The starting design was an antibody Fv, paired heavy and light variable domains, set against a bacterial DUF4911 domain-containing protein. It had no position on that target that could be trusted, so we began without an interface to read. Every structure here was a computer model, and every binding outcome a prediction rather than a measurement.

Target sequence: MTYSLYYQAEIPKQFGWYITAILRSHDHLAFDRTIDVQKNIFEFFISPDKEEEFLYFMQLMEQKGAALNVKKLPNRLKP

Starting design: VH: QVQLQESGPGLVAPSQSLSITCTVSGFSLSRHEVNWVRQPPGKGLEWLGMIKYNGNTFYNSALKSRLSISKDNSKSQVFLKMNSLHTDDTARYYCAREILRYLDYWGQGTTLTVSS VL: DIVLTQSPASLSASVGETVTITCRASGNIGNYLAWYQQKQGKSPQLLVYYADTLADGVPSRFSGSGSGTQYSLKINSLQPDDFGSYYCQHSNGSSLTFGGGTKLEIK

In silico complex, binder last:
């Protein structure tokens, strides 16, 4: 499984555990980690096959205020 | 591959009703949202309304009394209905997928002409 | 309801020039602003979302900026393919609106 797609989002501190728990319960939906603890910026690595499911999840999170400014960016680990 | 395709009557008389179908592929209507947008000849884009993944609808307040949006998730179709047409409703009508409050994929549009 | 005011309404420029199109919101929209390009006879295409993030496949000579009520789309080194109409857009999740558009023409 290739995690070639890359996203970032702000995840308010009270929701970090919730986002991580959901991602872990959906086998290989995304790998996530915090890249800016002070601003609560998370990065997400997604397989192309899972992008639609990931976007559905992130849209639900955005609607509940658990994710903000969800952005697709060039993968920083891929030249 | 995400695609949206509009189909409609092309030509309709004033005072009658419009029905346009948006057929989608590459995504599920039970998970994603679709918006309707129109563009009169030579003019800008005008939002008509949206249907959410759960079936809730929202409309342009100026047109709300004449609009109805519905969908059939199993057929991958979204429907736009507009009553009491007048010549000002002549436009190209688009359906577009909404992700995170933005319209990332658009259909090619279908032209409606309202003329006697 | 949020009203988006684009300026200028039309703009003439030469290939190689840099242009800036602005979009002013009637209230704070919190970065929920997108830019679309529409070439003549074609459907609109998403260029920028969340004020400053390029959509997939959009060249880096496009850039979005702004916050609060003031937003801009900048196009560096205009190419022949960049001529057409540009629209800003905002949504709060239950309502969506477009700016009036900016027509970018070759000089």
């Amino acid at each position: 499984m290739t995690y070639s797609l890359y996203y970032q989002a702000e995840i308010p501190k009270q929701f970090g555990w919730y986002i991580t728990a959901i991602l872990r319960s959906h086998d290989h939906l995304a790998f996530d980690r915090t890249i800016d603890v002070q601003k609560n910026i998370f990065e997400f690595f997604i397989s192309p096959d899972k992008e639609e499911e990931f976007l559905y999840f992130m849209q639900l999170m955005e609607q509940k205020g658990a994710a903000l400014n969800v952005k697709k960016l060039p993968n920083r680990l891929k030249p | 591959q995400v695609q949206l395709q509009e189909s409609g009557p092309g030509l309709v008389a004033p005072s009658q009703s419009l029905s346009i179908t948006c057929t989608v592929s590459g995504f599920s209507l039970s998970r994603h949202e679709v918006n309707w947008v129109r563009q009169p000849p030579g003019k800008g884009l005008e939002w008509l309304g949206m249907i959410k993944y759960n079936g809730n609808t929202f409309y342009n307040s100026a047109l709300k009394s004449r609009l109805s949006i519905s969908k059939d998730n199993s057929k991958s179709q979204v429907f736009l209905k507009m009553n009491s047409l007048h010549t000002d409703d002549t436009a190209r009508y688009y359906c577009a997928r909404e992700i995170l409050r933005y319209l990332d994929y658009w259909g090619q549009g279908t032209t409606l002409t309202v003329s006697s | 309801d949020i009203v988006l005011t684009q300026s200028p309404a039309s703009l003439s420029a030469s290939v190689g020039e840099t242009v800036t199109i602005t979009c002013r919101a009637s209230g704070n929209i919190g970065n929920y602003l997108a830019w679309y390009q529409q070439k003549q006879g074609k459907s609109p295409q998403l260029l920028v979302y969340y004020a400053d993030t390029l959509a997939d496949g959009v060249p880096s000579r496009f850039s979005g900026s702004g916050s609060g009520t003031q937003y801009s789309l900048k196009i560096n080194s205009l190419q022949p393919d960049d001529f057409g109409s540009y629209y800003c857009q905002h949504s709060n999740g239950s309502s969506l609106t477009f700016g009036g558009g900016t027509k970018l023409e070759i000089k």

Antibody residues carry H: or L: for the heavy or light chain, and unprefixed residues belong to the target. Numbering runs sequentially along each chain, without a standard antibody scheme.

## Variant 1: Two acids

What H:G26E in CDR-H1 and L:Y49D in the framework did to predicted binding, relative to the start, was reduce it. Both added negative charge, but neither design settled into a reliable placement, so contacts offered no explanation.

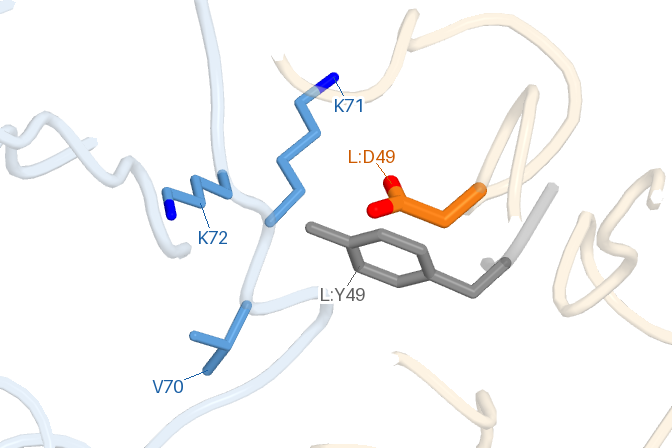
L:Y49D near target Val70, Lys71 and Lys72, with the old side chain gray, the new one orange and the target's residues blue, as in all close-ups. In every panel, a dashed line is a polar contact in that particular model; only those that persist from model to model count as bonds in the text.

## Variant 2: Heavy position 31

With H:R31L, the modelled complex seemed more loosely bound. CDR-H1 exchanged a positive charge for a hydrophobic side chain, though the placement remained too uncertain to say what the arginine had offered. The start stayed our working design.

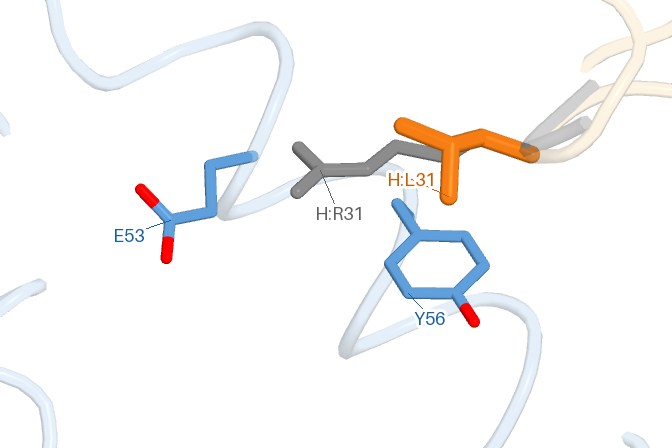
H:R31L with target Glu53 and Tyr56.

## Variant 3: Around the second loops

The variant combining H:Y53F in CDR-H2, L:Y49F in the framework, and L:Y50D and L:D52Y in CDR-L2 was predicted to bind worse. Two tyrosines lost their hydroxyls, and an aromatic and an acid traded places. Again there were no dependable contacts to interpret, and we kept the start.

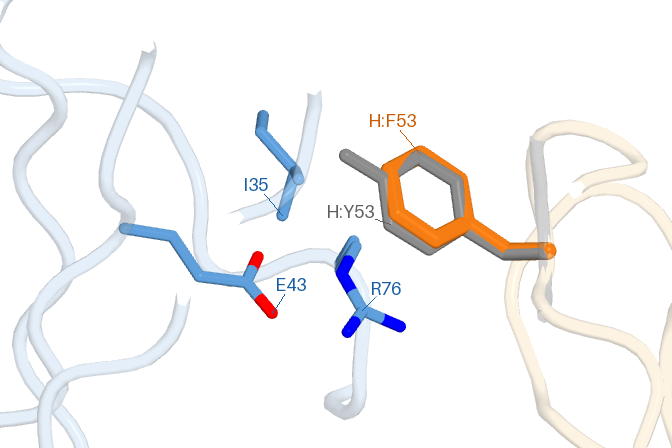
H:Y53F in an overlay, with target Ile35, Glu43 and Arg76.

## Variant 4: Aromatics in CDR-H1

For H:F27Y with H:H32F, the computed outcome was strongly positive for binding. The antibody now took a definite position on a target helix. H:Phe32 lay against Glu52, Leu55 and Tyr56, while H:Tyr27 only grazed Glu52.

Phenylalanine is less polar than histidine and plausibly suited that leucine and tyrosine surface, but the changes came together, so neither could take sole credit. This became the working design.

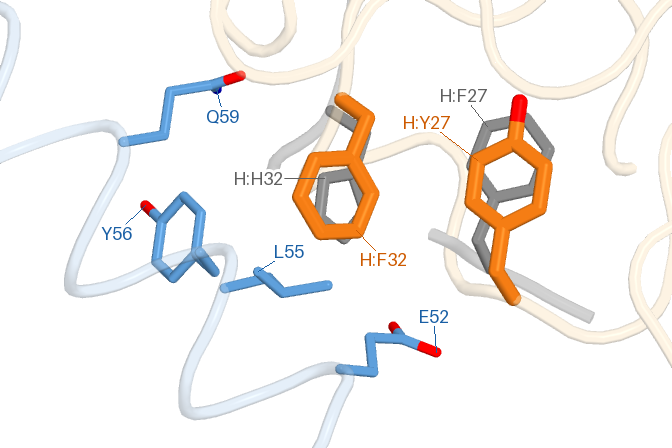
H:H32F and H:F27Y with target Glu52, Leu55, Tyr56 and Gln59.

## Variant 5: Across three loops

What H:S28L, H:Y53H, L:N92S and L:G93R did to predicted binding was improve it. In CDR-L3, where glycine had made no steady contact, L:Arg93 formed a salt bridge to Glu62, hydrogen-bonded to its backbone and rested against Glu62 and Gln63. Position L:92 stayed out of contact, and H:28 kept its backbone hydrogen bond to Glu52.

H:His53 only brushed the surface where tyrosine had nestled against Tyr56 and Leu60. A backbone hydrogen bond to Gln59 appeared at H:Leu100 and disappeared at H:Arg31, and L:Tyr32 stopped leaning on Glu62. The new charge pair was an attractive explanation, though untested alone. All four changes were carried forward.

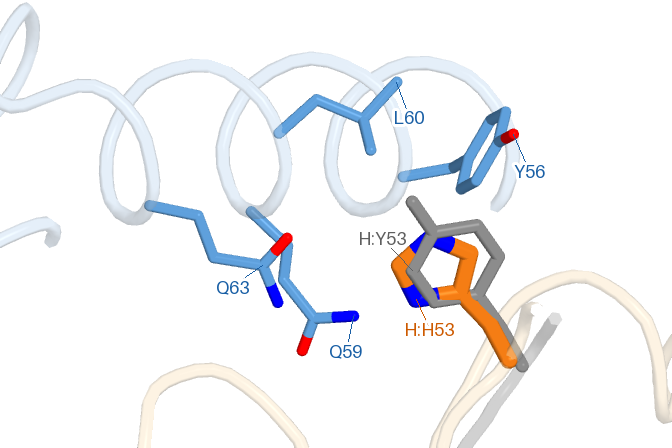
H:Y53H with target Tyr56, Gln59, Leu60 and Gln63.

## Variant 6: Heavy position 101

With H:R101L, the complex was predicted to be more loosely bound. This CDR-H3 arginine had formed a salt bridge with Glu62, which leucine could not do. The antibody adopted a different position, with H:Leu101 against the target's Phe31 and Arg33. That suggested the charge pair had helped anchor it, and we kept the arginine.

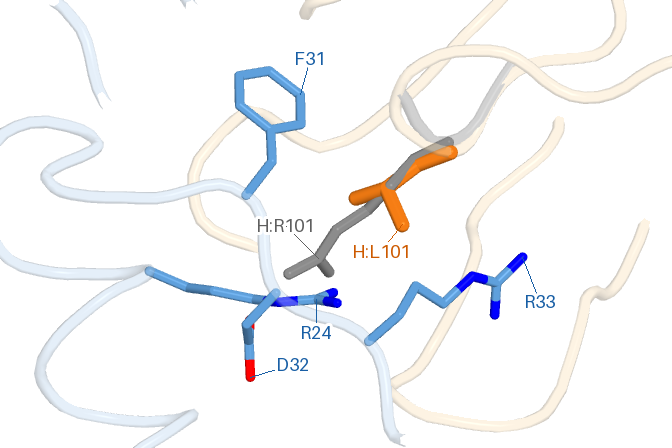
H:R101L in an overlay, with target Arg24, Phe31, Asp32 and Arg33.

## Variant 7: CDR-H1 and the light chain

The variant with H:L28Q, H:F32Y, L:Y49F and L:D56T was expected to bind far worse. It no longer had a reliable placement. In the working design, L:Asp56 formed a salt bridge with Lys72, and L:Tyr49 lay along Lys71 and hydrogen-bonded to the Lys72 backbone.

The light-chain changes removed a charge and a hydroxyl facing that target strand. Meanwhile H:32 gained a hydroxyl at its partly hydrophobic patch, and H:28, bonded through its backbone, became polar. The blame could not be divided, and all four were dropped.

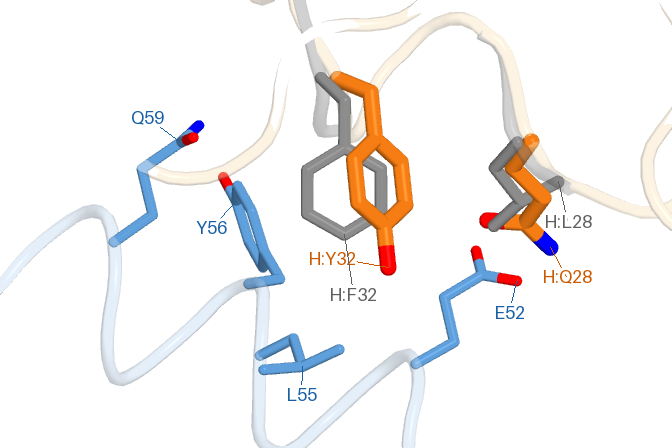
H:F32Y and H:L28Q in an overlay, with target Glu52, Leu55, Tyr56 and Gln59.

## Variant 8: Near the target helix

For H:Y27F, H:R31L, H:I99V and L:Y32K together, the computed outcome was strongly negative, with no dependable placement left. H:Arg31 had paired with Glu52 and lain against Tyr56, H:Ile99 had rested on Leu55, and L:Tyr32 had hydrogen-bonded to Glu62. H:Tyr27 had made only slight contact.

Losing the arginine's charge was a plausible contributor, since H:R31L alone had also hurt the starting design. We kept none of these changes.

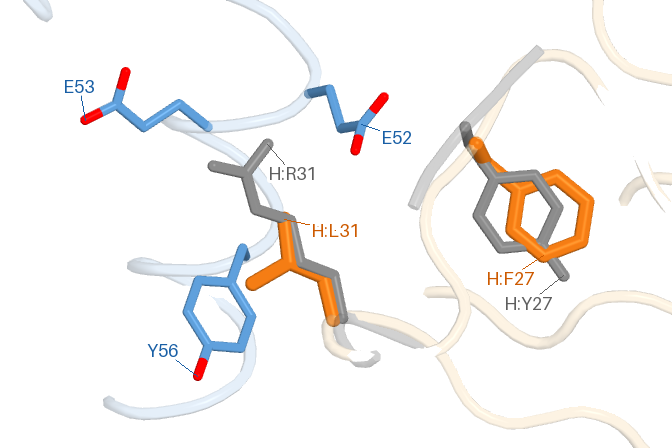
H:R31L and H:Y27F in an overlay, with target Glu52, Glu53 and Tyr56.

## Variant 9: Heavy position 26

What H:G26R did to predicted binding was essentially nothing. Like the glycine, the arginine merely skimmed Glu52 from the edge of CDR-H1, although H:Arg31 regained its backbone bond to Gln59. The added charge formed no salt bridge, and the working design stood.

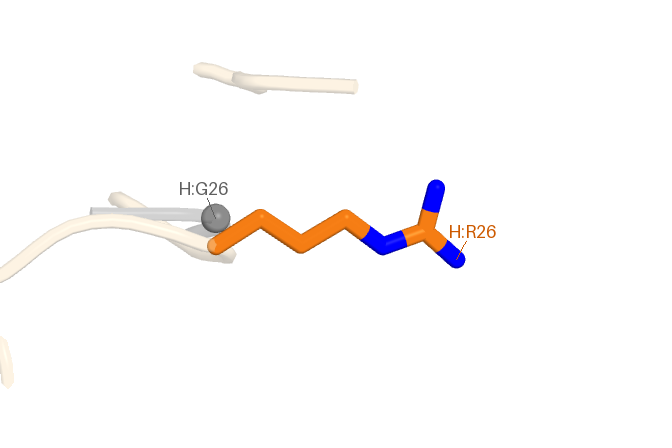
H:G26R, with no target residue close enough to be drawn.

## Variant 10: A hydroxyl and a methylene

With H:Y27F and L:D52E, the modelled complex seemed more loosely bound. Either ring at H:27 just grazed Glu52, and the longer acid in CDR-L2 lost aspartate's faint contact with Lys71. H:Arg31 stopped resting against Glu52, while H:Ile99 gained contact with Gln59. These small shifts did not clearly explain the decline, and both changes were discarded.

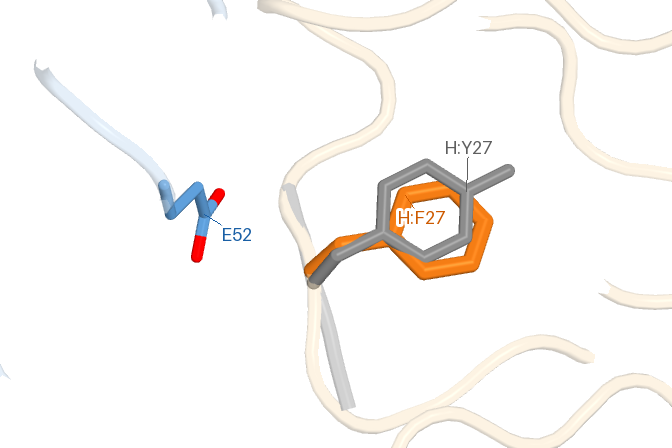
H:Y27F with target Glu52.

## Variant 11: Heavy position 27

The H:Y27E variant was predicted to bind worse. Where tyrosine had hardly reached Glu52, glutamate pressed against it, bringing like charges together. H:Arg31 lost its salt bridge and packing there, and H:Leu28 lost its backbone bond.

New contacts joined H:Arg97 to Glu52, H:Glu33 to Gln63 and H:Ile99 to Gln59, but apparently did not compensate. Repulsion probably disturbed the loop's fit, and we kept the tyrosine.

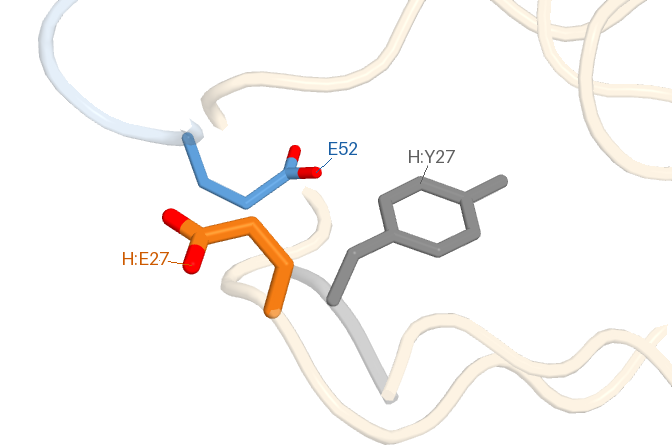
H:Y27E with target Glu52.

## Variant 12: Heavy position 28

For H:L28M, the computed outcome was flat. Methionine made the same hydrogen bond to Glu52 as leucine. That bond came from the CDR-H1 backbone, which probably explained why the side chain mattered little. Leucine stayed.

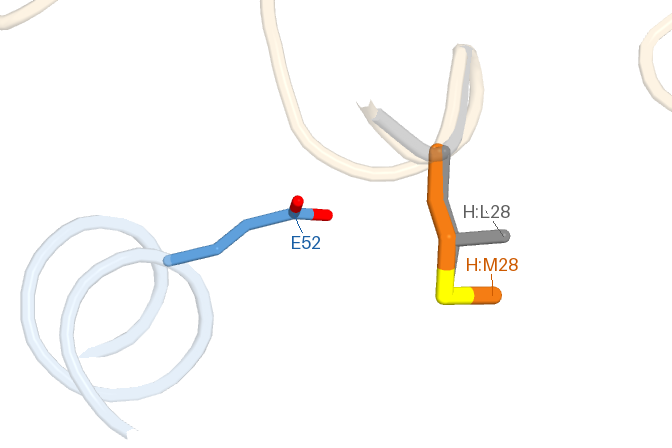
H:L28M with target Glu52.

## Variant 13: Loops on both chains

What H:L28S, H:L100N, L:Y32F and L:S92N did to predicted binding was reduce it. In CDR-H3, H:Leu100 had fitted against Gln59, Glu62 and Val70, with a backbone hydrogen bond to Gln59. Asparagine lost that bond and only brushed the three. In CDR-L1, phenylalanine lacked the hydroxyl to bond with Glu62.

Contacts at H:28 and L:92 were unchanged, and H:Arg31 gained its backbone bond to Gln59. The losses at H:100 and L:32 therefore seemed the likelier causes, and the variant was set aside.

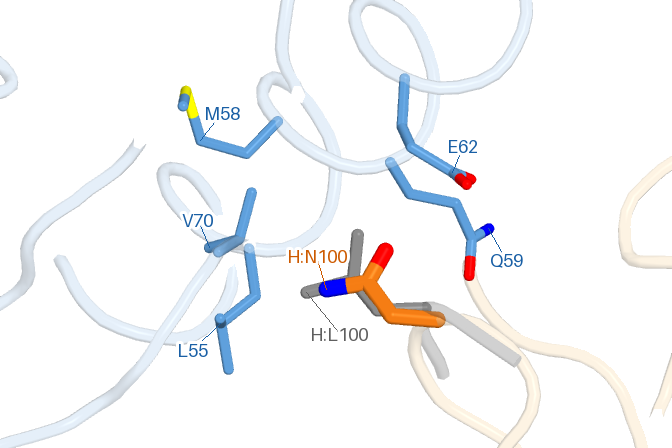
H:L100N with target Leu55, Met58, Gln59, Glu62 and Val70.

## Variant 14: The three heavy loops

With H:G26R, H:R31F, H:K52T and H:L100S, the modelled complex seemed far more loosely bound. Its placement became unreliable. Phenylalanine could not replace H:Arg31's salt bridge to Glu52, and serine offered little of H:Leu100's nonpolar bulk.

Those were the natural suspects, since H:G26R alone had been neutral and H:Lys52 had only grazed Gln63. The working design remained as it was.

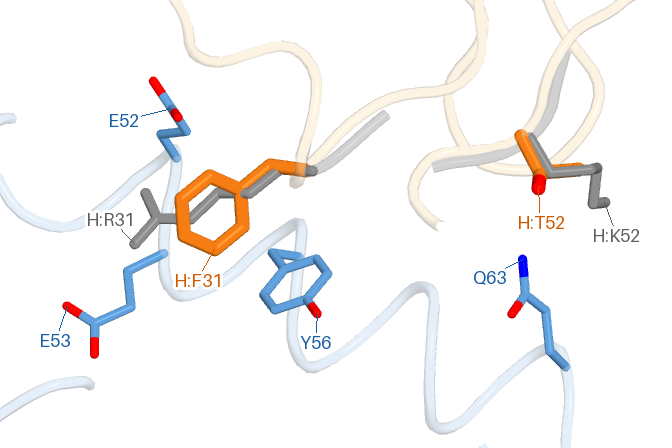
H:R31F and H:K52T in an overlay, with target Glu52, Glu53, Tyr56 and Gln63.

## Variant 15: Heavy position 102

The H:Y102R variant was predicted to bind better. This CDR-H3 tyrosine had made no steady contact, whereas arginine hydrogen-bonded to the backbone of Val70. Its long, flexible side chain, tipped with hydrogen-bond donors, plausibly suited an exposed backbone carbonyl.

H:Arg31 also gained its backbone bond to Gln59, while L:Tyr32 lost its bond to Glu62. Here a single change earned the credit, and it entered the working design.

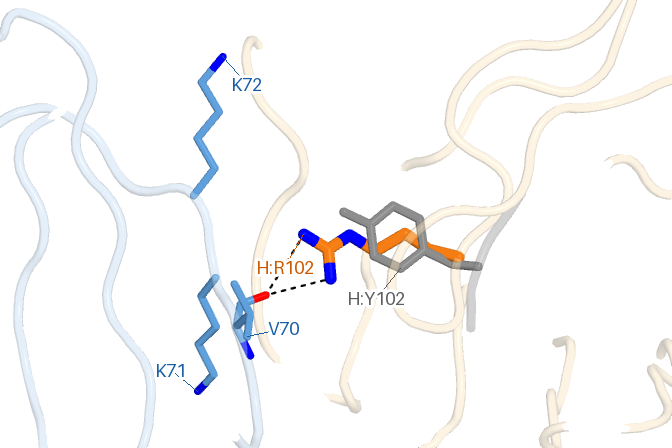
H:Y102R with target Val70, Lys71 and Lys72.

## Variant 16: The third loops

For H:I99V with L:R93D, the computed outcome was about even. The smaller valine still rested on Leu55, but aspartate gave up all of L:Arg93's contacts with Glu62 and Gln63. L:Tyr32 recovered its bond to Glu62, perhaps compensating, and H:Arg31 lost its bond to Gln59.

So L:Arg93 looked dispensable in this setting, despite its convincing contacts. Neither change was adopted.

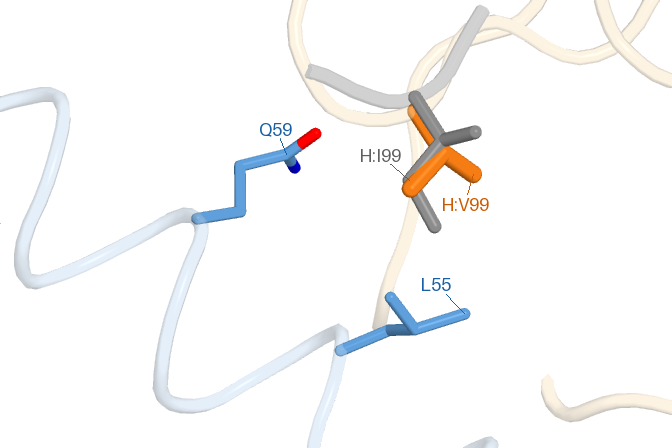
H:I99V with target Leu55 and Gln59.

## Variant 17: Revisited positions

What H:Y27F, H:I99V, H:R102Y and L:R93G did to predicted binding was reduce it greatly. H:Tyr102 made no bond to Val70, L:Gly93 left Glu62 and Gln63, and L:Asn31 lost its hydrogen bond to Asn69. Contacts at H:27 and H:99 held, and L:Tyr32 regained Glu62.

Undoing the beneficial H:Y102R probably contributed, though the other changes may have deepened the loss. We kept the working design.

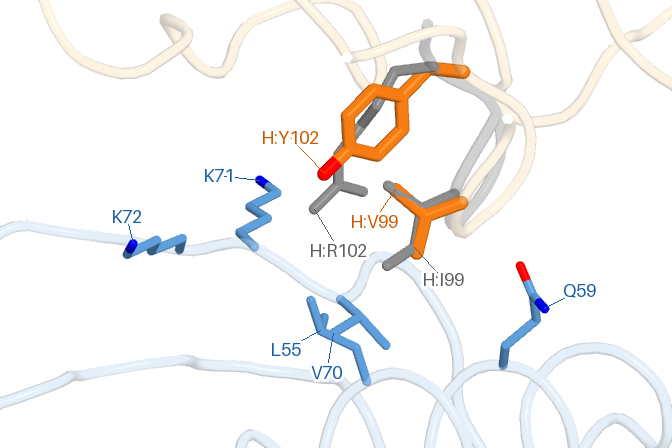
H:I99V and H:R102Y with target Leu55, Gln59, Val70, Lys71 and Lys72.

## Variant 18: Neighbours in CDR-H3

With H:I99V and H:L100D, the modelled complex seemed far more loosely bound. No trustworthy placement remained. Valine had preserved the Leu55 contact in other variants, so suspicion fell on the aspartate. It put a negative charge where leucine had sat against Gln59, hydrophobic Val70 and acidic Glu62. Neither change was kept.

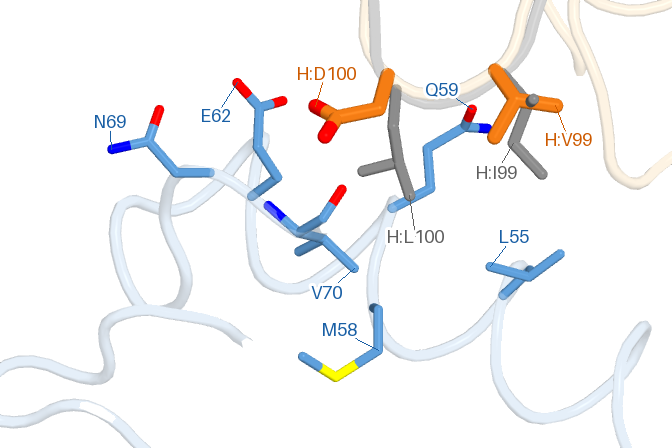
H:L100D and H:I99V in an overlay, with target Leu55, Met58, Gln59, Glu62, Asn69 and Val70.

## The resulting design

The best design was variant 15, carrying H:F27Y, H:S28L, H:H32F, H:Y53H, H:Y102R, L:N92S and L:G93R. It was predicted to bind far better than the start, with moderate confidence in its interface.

Its sequence: VH: QVQLQESGPGLVAPSQSLSITCTVSGYLLSRFEVNWVRQPPGKGLEWLGMIKHNGNTFYNSALKSRLSISKDNSKSQVFLKMNSLHTDDTARYYCAREILRRLDYWGQGTTLTVSS VL: DIVLTQSPASLSASVGETVTITCRASGNIGNYLAWYQQKQGKSPQLLVYYADTLADGVPSRFSGSGSGTQYSLKINSLQPDDFGSYYCQHSSRSSLTFGGGTKLEIK

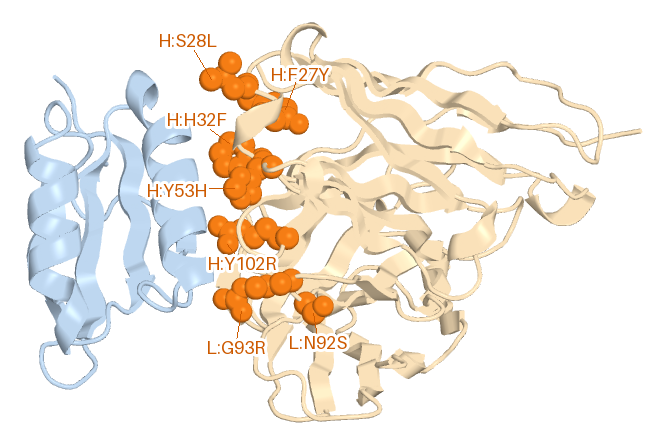
The whole final complex, with the target pale blue, the binder pale orange and side chains that differ from the start as orange spheres.

## What the predictions favored

Along the helix from Glu52 to Gln63, the predictions favored positive charges facing the acids, with H:Arg31 at Glu52 and H:Arg101 at Glu62. Between them they favored nonpolar side chains: H:Phe32 against Leu55 and Tyr56, isoleucine or valine at H:99 against Leu55, and H:Leu100 against Gln59, Glu62 and Val70. Gln59 also took hydrogen bonds from H:Glu33 and the heavy-chain backbone.

At the neighbouring loop and strand, they favored arginine at H:102, bonding to the Val70 backbone. The light chain supplied L:Asn31 for Asn69, L:Tyr49 and L:Tyr50 against Lys71, and L:Asp52 and L:Asp56 to pair with Lys71 and Lys72, although none was tested alone. There appeared to be some freedom at H:26, H:28 and L:93.

The predictions argued against an acid at H:27 beside Glu52 and against removing the charge at H:31 or H:101. On evidence from combined changes only, they also disfavored small polar or acidic residues at H:100.